Mutating a minibinder against a Nocardia Aha1-like protein

The target is the Activator of Hsp90 ATPase homologue 1/2-like C-terminal domain-containing protein from Nocardia.

Target sequence: MATTRIGTHINAPRSTVYRLLLDGDAVGAWMVPDGMTSEVHRFEPVEGGSFSITITYDASTDAGDTDLQHDAYFGTFRSLVPDEQVVEVLEFVTVRPEMTGAQSVTFTLTDVDGGTLLDVLHEGVPPGLGLADNEGTWQIALTKLASLAERGTID

Starting binder: RRALLEQLIRLLDFFPDPEEFLIHLEIALDEAIELFDPEEVDEAMDAVLEEFRESPNYSPEDYEKLEALLRRMRRKLR

Computed backbone of the complex, before any changes:
Amino acid sequence: MATTRIGTHINAPRSTVYRLLLDGDAVGAWMVPDGMTSEVHRFEPVEGGSFSITITYDASTDAGDTDLQHDAYFGTFRSLVPDEQVVEVLEFVTVRPEMTGAQSVTFTLTDVDGGTLLDVLHEGVPPGLGLADNEGTWQIALTKLASLAERGTID
Amino acid sequence: RRALLEQLIRLLDFFPDPEEFLIHLEIALDEAIELFDPEEVDEAMDAVLEEFRESPNYSPEDYEKLEALLRRMRRKLR
């Protein structure tokens, strides 16, 4: 199992970033790869609450009558510290041995000159994920989160 | 075999809502069809159906949906 750590600076208060980490509609928007869509089946942002998300490939190719391709993950909120930290435990919906197992993601928020330093620690990264690919996926997701947070500050 | 069945049955624990269970079961079975011998997948589907029958709080409509899903998946096995 591997670990990925990514940090980003967001020009928004910690309260704005924290709310977006715990807003199911927002999570469906910022934690989705480009060209894909998400469906949030459950999102209960309380300690011990659960979440369940399916990501659908916007694929128009595949042969036969096979339709959309789906990936899914689910988990629980292990710890919620308002405006400071979110800890999630999650797994992929998969039968691939190299992709199974519990993962944890720790979001840590720190004040920096009127903005937020967001640190993401992803532990238990399955061996089937490439480390560079996982890091790149997180960088894309965090760019989207920052964009949402910075726009929400104007509203 | 047993590893496949164990992964599929865990979905019942994580998705007690039958509609969510069926969505995620289809995702897992689509992978299984690509990765496991057809006989192993077929046996796992029979075992899931039996486990579903033994679970409380599922309606006849839920059971019909599961059967329909499994028929679709079996056509993919050929």

Every structure and binding outcome here comes from computation, and none has been measured.

How does predicted affinity change with E31N and A32Q in the starting binder, our first baseline? On its second helix, E31 hydrogen-bonds to target T94 and the V95 backbone and forms a salt bridge with R96. A32 only grazes V95.

Prediction: Affinity falls sharply. N31 trades those links for a hydrogen bond to target Q69, while Q32 rests against V95 and R96. Asparagine, shorter and uncharged, probably cannot replace glutamate at this target loop, though Q32 may share the blame.

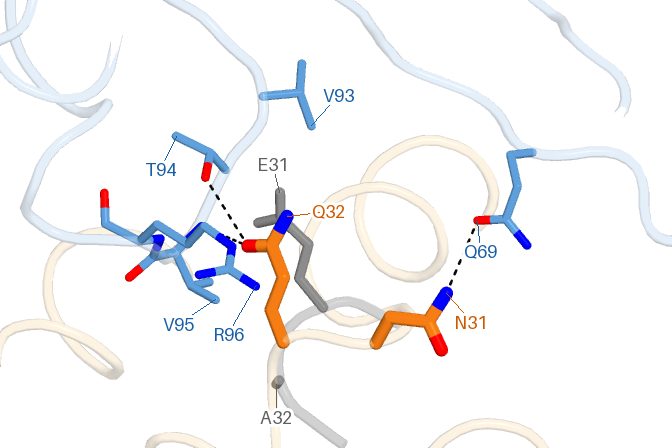
E31N and A32Q near target Q69 and V93 to R96, with old side chains gray, new ones orange and target residues blue. These views use one predicted model apiece and draw its polar contacts as dashes; the text goes by what most predictions agree on, which may be fewer bonds.

Would E20D and E31R make the binder better? Both sit on its second helix, where E20 touches target H41 and pairs with R42, and E31 pairs with R96.

Prediction: Probably not; it looks far worse. The binder has no reliable pose, so new contacts cannot be read. Placing a positive charge near target R96 and shortening the acid that reaches R42 could both hurt.

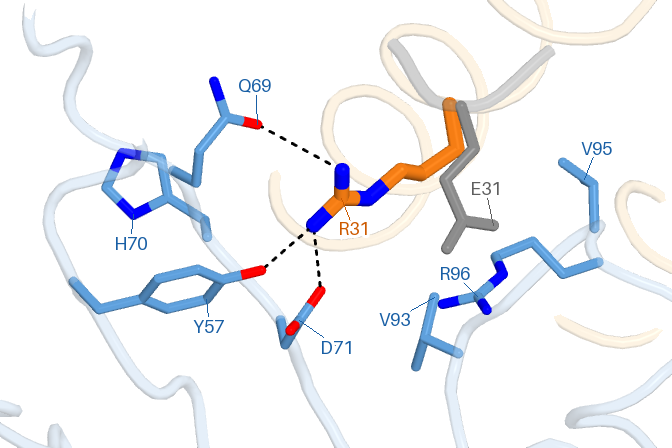
E31R with target Q69, H70, V95 and R96.

Is binding preserved in the F14M, A28I variant? F14, on the binder's first helix, lies against target F74 and makes a backbone hydrogen bond to R42. A28, on the second, skims V93 and V95.

Prediction: Yes, essentially preserved. M14 keeps the F74 contact and I28 meets target V93, T94 and V95, but the R42 hydrogen bond and binder R10's salt bridge disappear. Gains and losses may cancel, and the baseline stays.

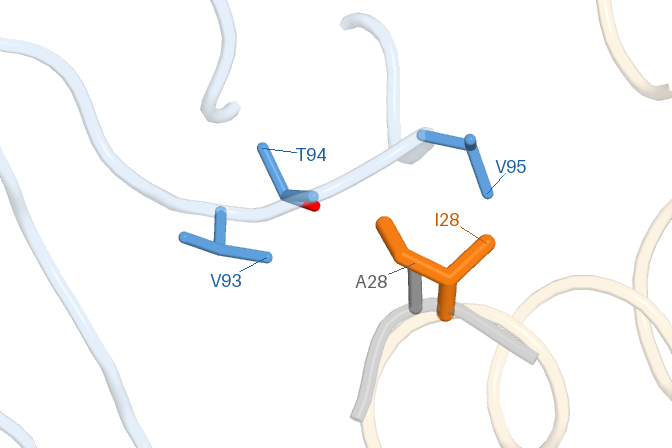
A28I beside target V93, T94 and V95.

What would you expect Q7M and E67K to do to binding? Q7, on the binder's first helix, brushes target T94, V95 and T100. E67, on the fourth, has no lasting target contact.

Prediction: Probably nothing. M7 settles against target T94 and V95, a reasonable home for a flexible, nonpolar side chain, while K67 stays clear of the interface. The added packing brings no evident gain, and neither mutation is kept.

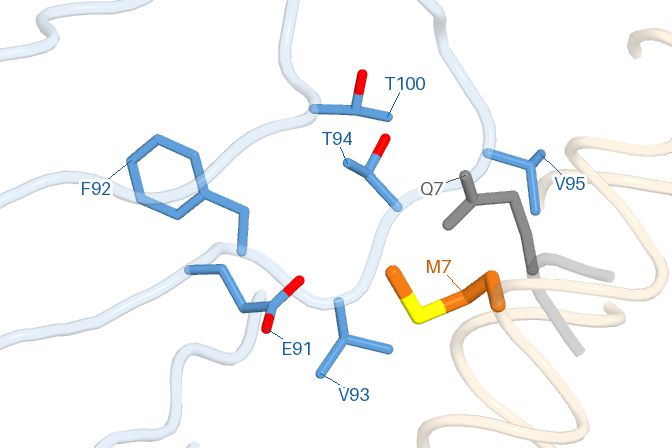
Q7M near target T94, V95 and T100.

If we swap in F15M and A32W, does the binder hold on any differently? F15, in the loop after its first helix, contacts target F74 and V93. A32 sits at the edge of V95.

Prediction: Yes, its hold weakens. M15 retains only F74, and W32 hardly engages V95 despite its size. Methionine may fit less well than the ring it replaces, or tryptophan may add bulk to no purpose.

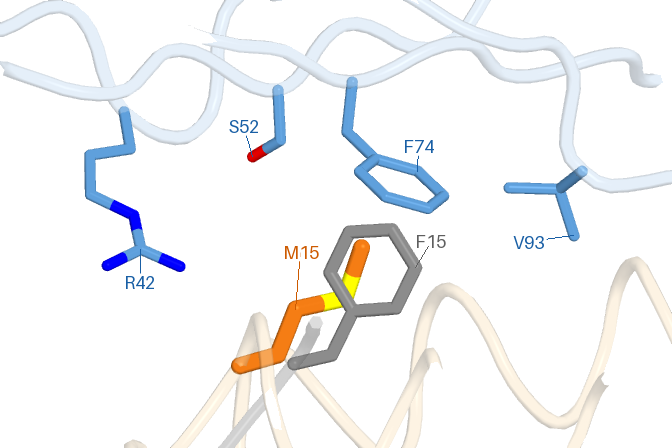
F15M with target R42, S52, F74 and V93.

Is binding preserved, improved or reduced following R10A and H24F? R10, on the binder's first helix, forms a salt bridge with target E91. H24, on the second, hydrogen-bonds to S52 and touches V93.

Prediction: Preserved. A10 loses touch with the target, while F24 spreads across target H41, S52, I53, T54, A72 and V93. That broad packing may offset the lost polar links. The baseline is unchanged.

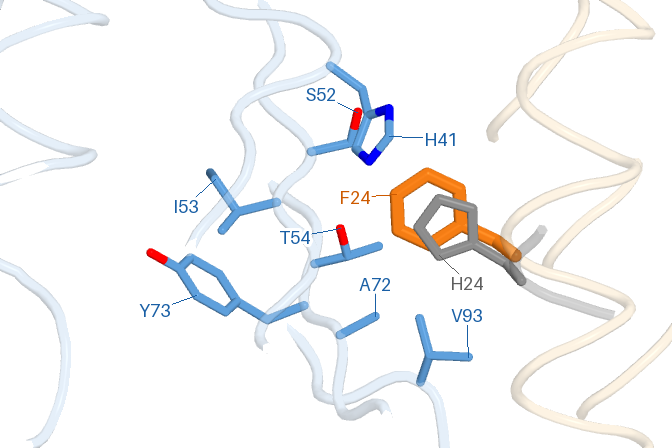
H24F among target H41, S52, T54, A72 and V93.

What happens to predicted affinity with L8T and I23F? Binder L8, on the first helix, lightly touches target V95, and I23, on the second, does the same at H41 and T54.

Prediction: Affinity falls. T8 has no stable contact, though F23 leans more fully on target H41 and T54. The contacts do not explain the drop well. Threonine favors helices less than leucine does, which might matter.

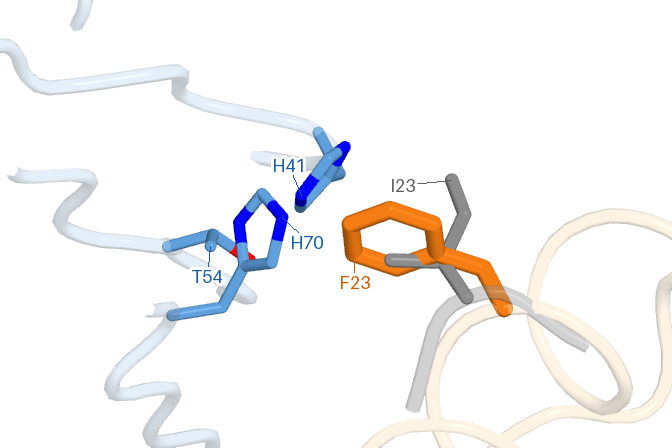
I23F near target H41, T54 and H70.

Would F15R and E31T improve the binder? Its F15 covers target F74 and V93, and its E31 makes polar links along T94, V95 and R96.

Prediction: Probably not; it looks worse. R15 finds no lasting partner. T31 still touches target V95 and R96 but has neither the hydrogen bonds nor the salt bridge. As with asparagine and arginine, losing glutamate's reach and negative charge is a likely cost, here alongside the loss of F15's packing.

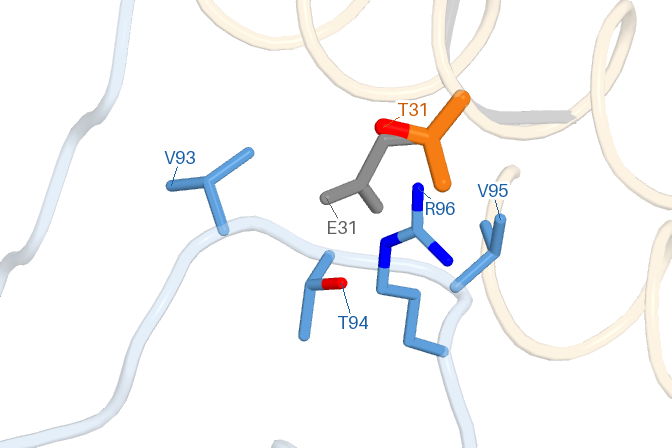
E31T beside target V93 to R96.

Does the R2S, F36Y variant preserve binding? R2, at the binder's N-terminal end, makes no consistent target contact. F36, in the loop after the second helix, rests on target V95.

Prediction: Preserved and improved. Y36 keeps that packing and adds a hydrogen bond to the V95 backbone, while S2 stays off the target. Tyrosine's hydroxyl is the likelier contributor, though it is not tested alone. Both mutations enter the baseline.

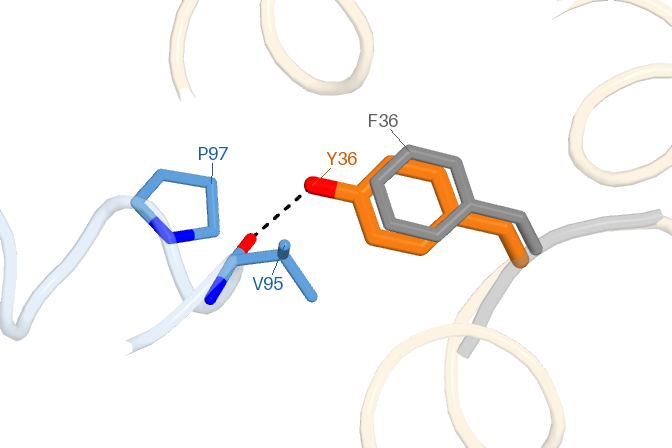
F36Y with target V95 and P97.

What should L8K and L11I do to the strength of binding? Both lie on the binder's first helix. L8 grazes target V95, and L11 in this baseline nestles against F74 and V93.

Prediction: Probably weaken it greatly. I11 scarcely reaches target F74, and K8 only skims V95 and T100. Isoleucine branches closer to the backbone than leucine and may fit this hydrophobic patch poorly, while lysine offers it little.

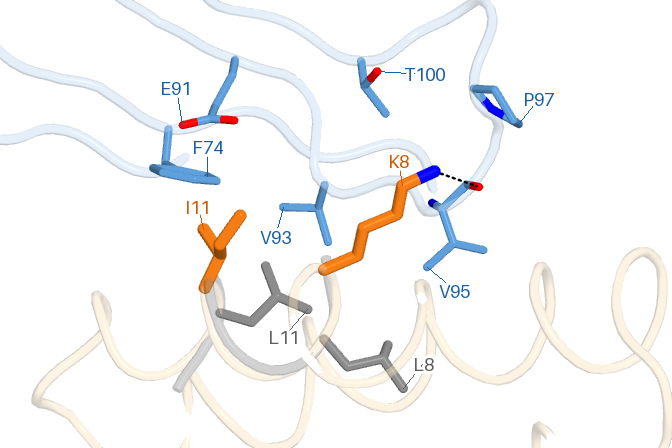
L11I and L8K near target F74, V93, V95 and T100.

With F15E and E20N swapped in, does the binder's grip change? Its F15 now lies against target S52 and F74, and its E20 pairs with R42.

Prediction: Not really; same as before. E15 takes over the salt bridge to target R42, while N20 touches H41 and hydrogen-bonds to S52. Relocating the negative charge may compensate for the lost ring. Neither mutation is carried forward.

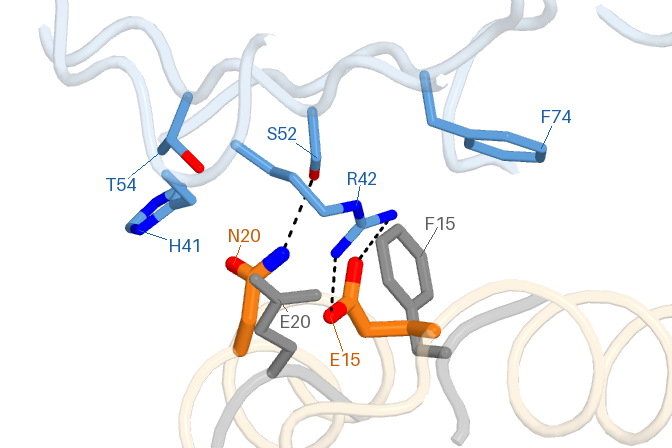
E20N and F15E with target H41, R42, S52 and F74.

Do F14L and A28Y preserve, improve or reduce binding? Binder F14 contacts target F74 and G75, while A28 barely reaches V93 and V95.

Prediction: Greatly reduced. L14 keeps only F74. Y28 meets target V93, T94 and V95, but binder L11 comes away from F74 and V93. Since methionine at 14 with isoleucine at 28 is tolerated, the larger tyrosine may be crowding the interface, or leucine may fit less well.

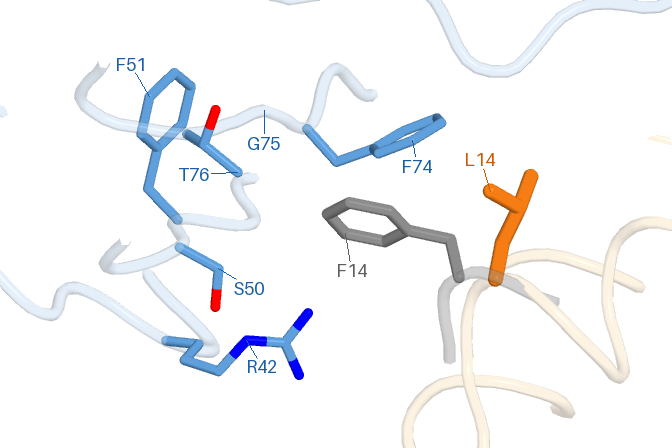
F14L near target S50, F74, G75 and T76.

How does predicted affinity respond to L4F and I27L? L4, early in the binder's first helix, touches target V95. I27, on the second, spans H70 and V93.

Prediction: Affinity falls. F4 still meets V95, but L27 keeps only H70, and binder Q7 and L11 also lose contacts. Both replacements are hydrophobic, so shape is the likely issue, at either position or both.

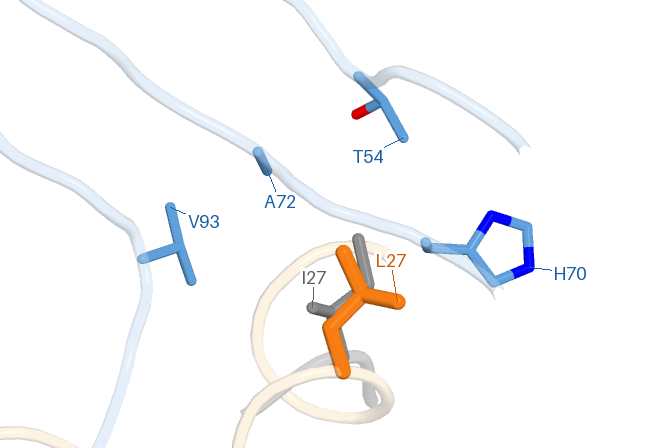
I27L with target T54, H70, A72 and V93.

Would F15W and H24Y make a better binder? Its F15 sits against target S52 and F74, and its H24 hydrogen-bonds to S52 and contacts V93.

Prediction: Probably not; it looks worse. W15 adds target R42, and Y24 adds packing on H41 and A72 and a hydrogen bond to the I53 backbone. Yet binder L11 loses F74 and I23 loses H41. Two enlarged rings may be displacing their neighbors.

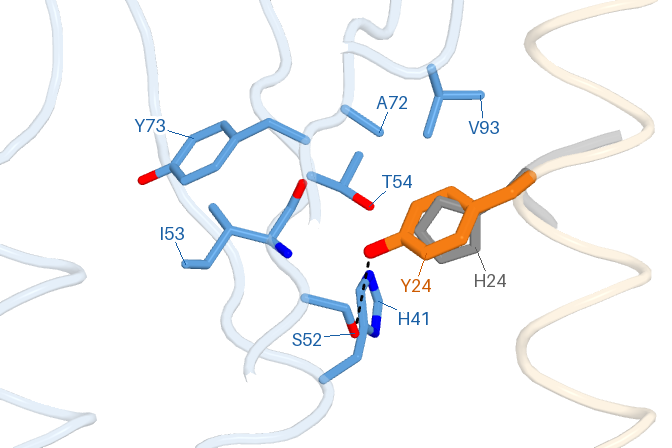
H24Y among target H41, S52, I53, A72 and V93.

Is binding maintained with F14W and A28L? Binder F14 lies on target F74 and G75, and A28 is just within reach of V93 and V95.

Prediction: No, it's reduced. W14 touches target F74 and E91, and L28 meets V93, T94 and V95, while binder L4 loses V95 and L11 loses F74. Again, extra bulk may unsettle the first helix, though the two mutations cannot be separated.

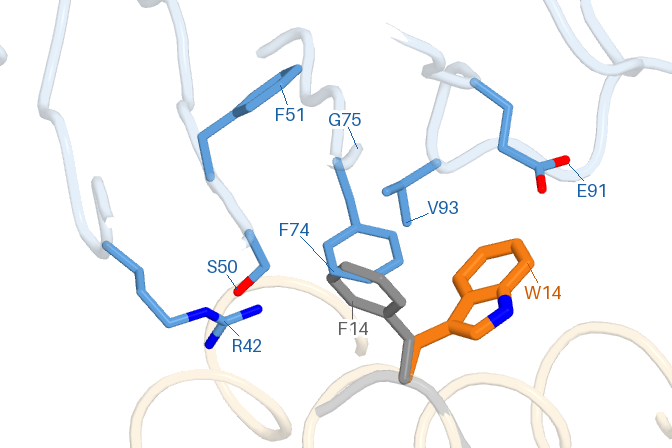
F14W near target F74, G75 and E91.

What effect would you expect from L4I and Q7M? On the binder's first helix, L4 contacts target V95, and Q7 now contacts V95 and T100.

Prediction: Probably stronger binding. I4 stays on target V95, M7 lies along V93, T94 and V95, and binder A32 closes in on V95 too. Nonpolar packing around these valines plausibly helps. Q7M gives no gain in the earlier design with E67K, so the benefit may depend on I4 or the changed baseline. Both mutations are kept.

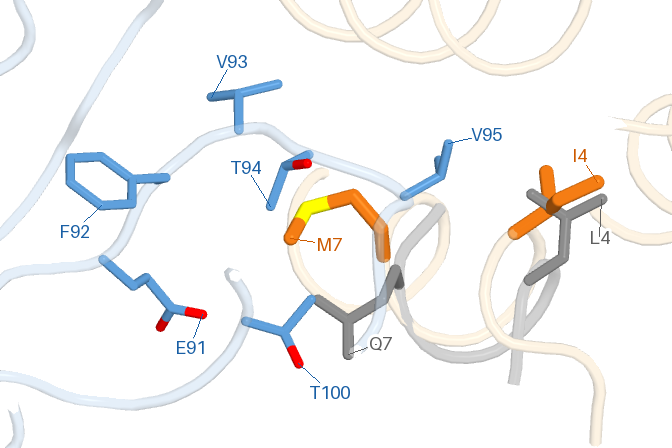
Q7M and L4I with target V93, T94, V95 and T100.

If we swap in M7K and R10V, does the binder hold the target differently? Its M7 covers target V93 to V95, and its R10 lies against F74 and pairs with E91.

Prediction: Yes, it loses much of its hold. K7 shifts to target V95 and T100, and V10 retains only F74. Putting a charge beside the valines while removing the E91 salt bridge probably hurts, and nothing here compensates as F24 may do for R10A.

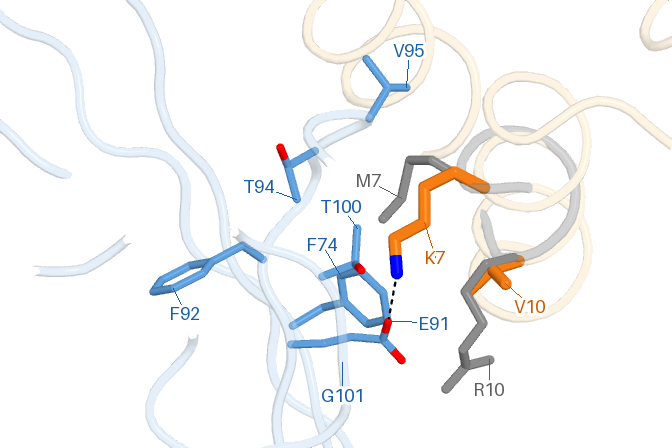
M7K and R10V near target F74, E91, V95 and T100.

Is binding preserved, improved or reduced after R10Q and A32I? Binder R10 engages target F74 and E91, and A32 now packs against V95.

Prediction: Sharply reduced. Q10 makes no steady contact, I32 stays on V95, and the binder shifts, with M7 leaving target V93 and T94 and L11 leaving F74. The missing salt bridge, added bulk at 32, or both could drive the move.

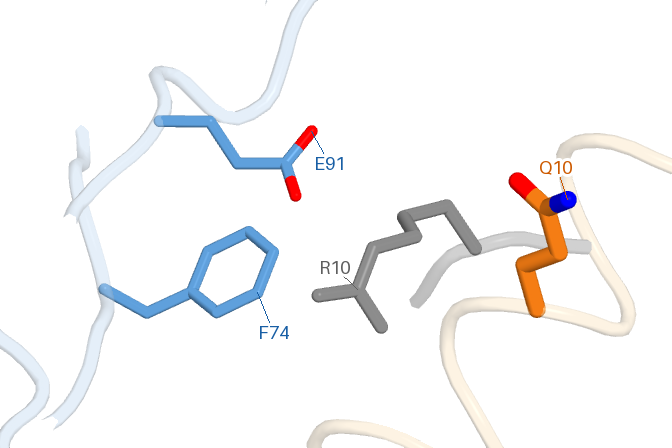
R10Q with target F74 and E91.

The best design overall carries R2S, L4I, Q7M and F36Y. It is predicted to bind far better than the starting binder, with a confidently modelled interface.

Final binder: RSAILEMLIRLLDFFPDPEEFLIHLEIALDEAIELYDPEEVDEAMDAVLEEFRESPNYSPEDYEKLEALLRRMRRKLR

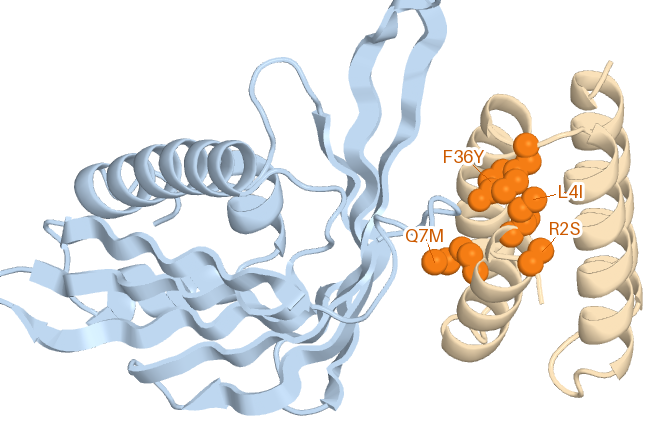
The final complex, with the target pale blue, the binder pale orange and side chains that differ from the start as orange spheres.

The predictions favor well-fitted hydrophobic cover for target F74, V93 and V95. Binder I4 and M7 serve the V93 to V95 stretch, L11 bridges F74 and V93, F14 and F15 lie on F74, and I27 spans H70 and V93. At 36, tyrosine supplies both packing and a hydrogen bond to the V95 backbone.

Around that patch, they favor complementary charges: binder E31 for target R96 and the neighboring loop, an acid such as E20 for R42, and R10 for E91. Every design that replaces E31 fares worse, whereas E20 and R10 can each be exchanged alongside a second mutation that may compensate. Binder H24 offers a hydrogen bond to target S52, and phenylalanine also looks tolerable there.

Because mutations come in pairs, the cautions are tentative. The predictions disfavor lysine at binder positions 7 and 8, isoleucine at 11, tryptophan at 14 or 15, and anything tried in place of alanine at 32. Enlarging A28 brings no gain either. On this target, added contacts appear to pay only when the surrounding packing survives.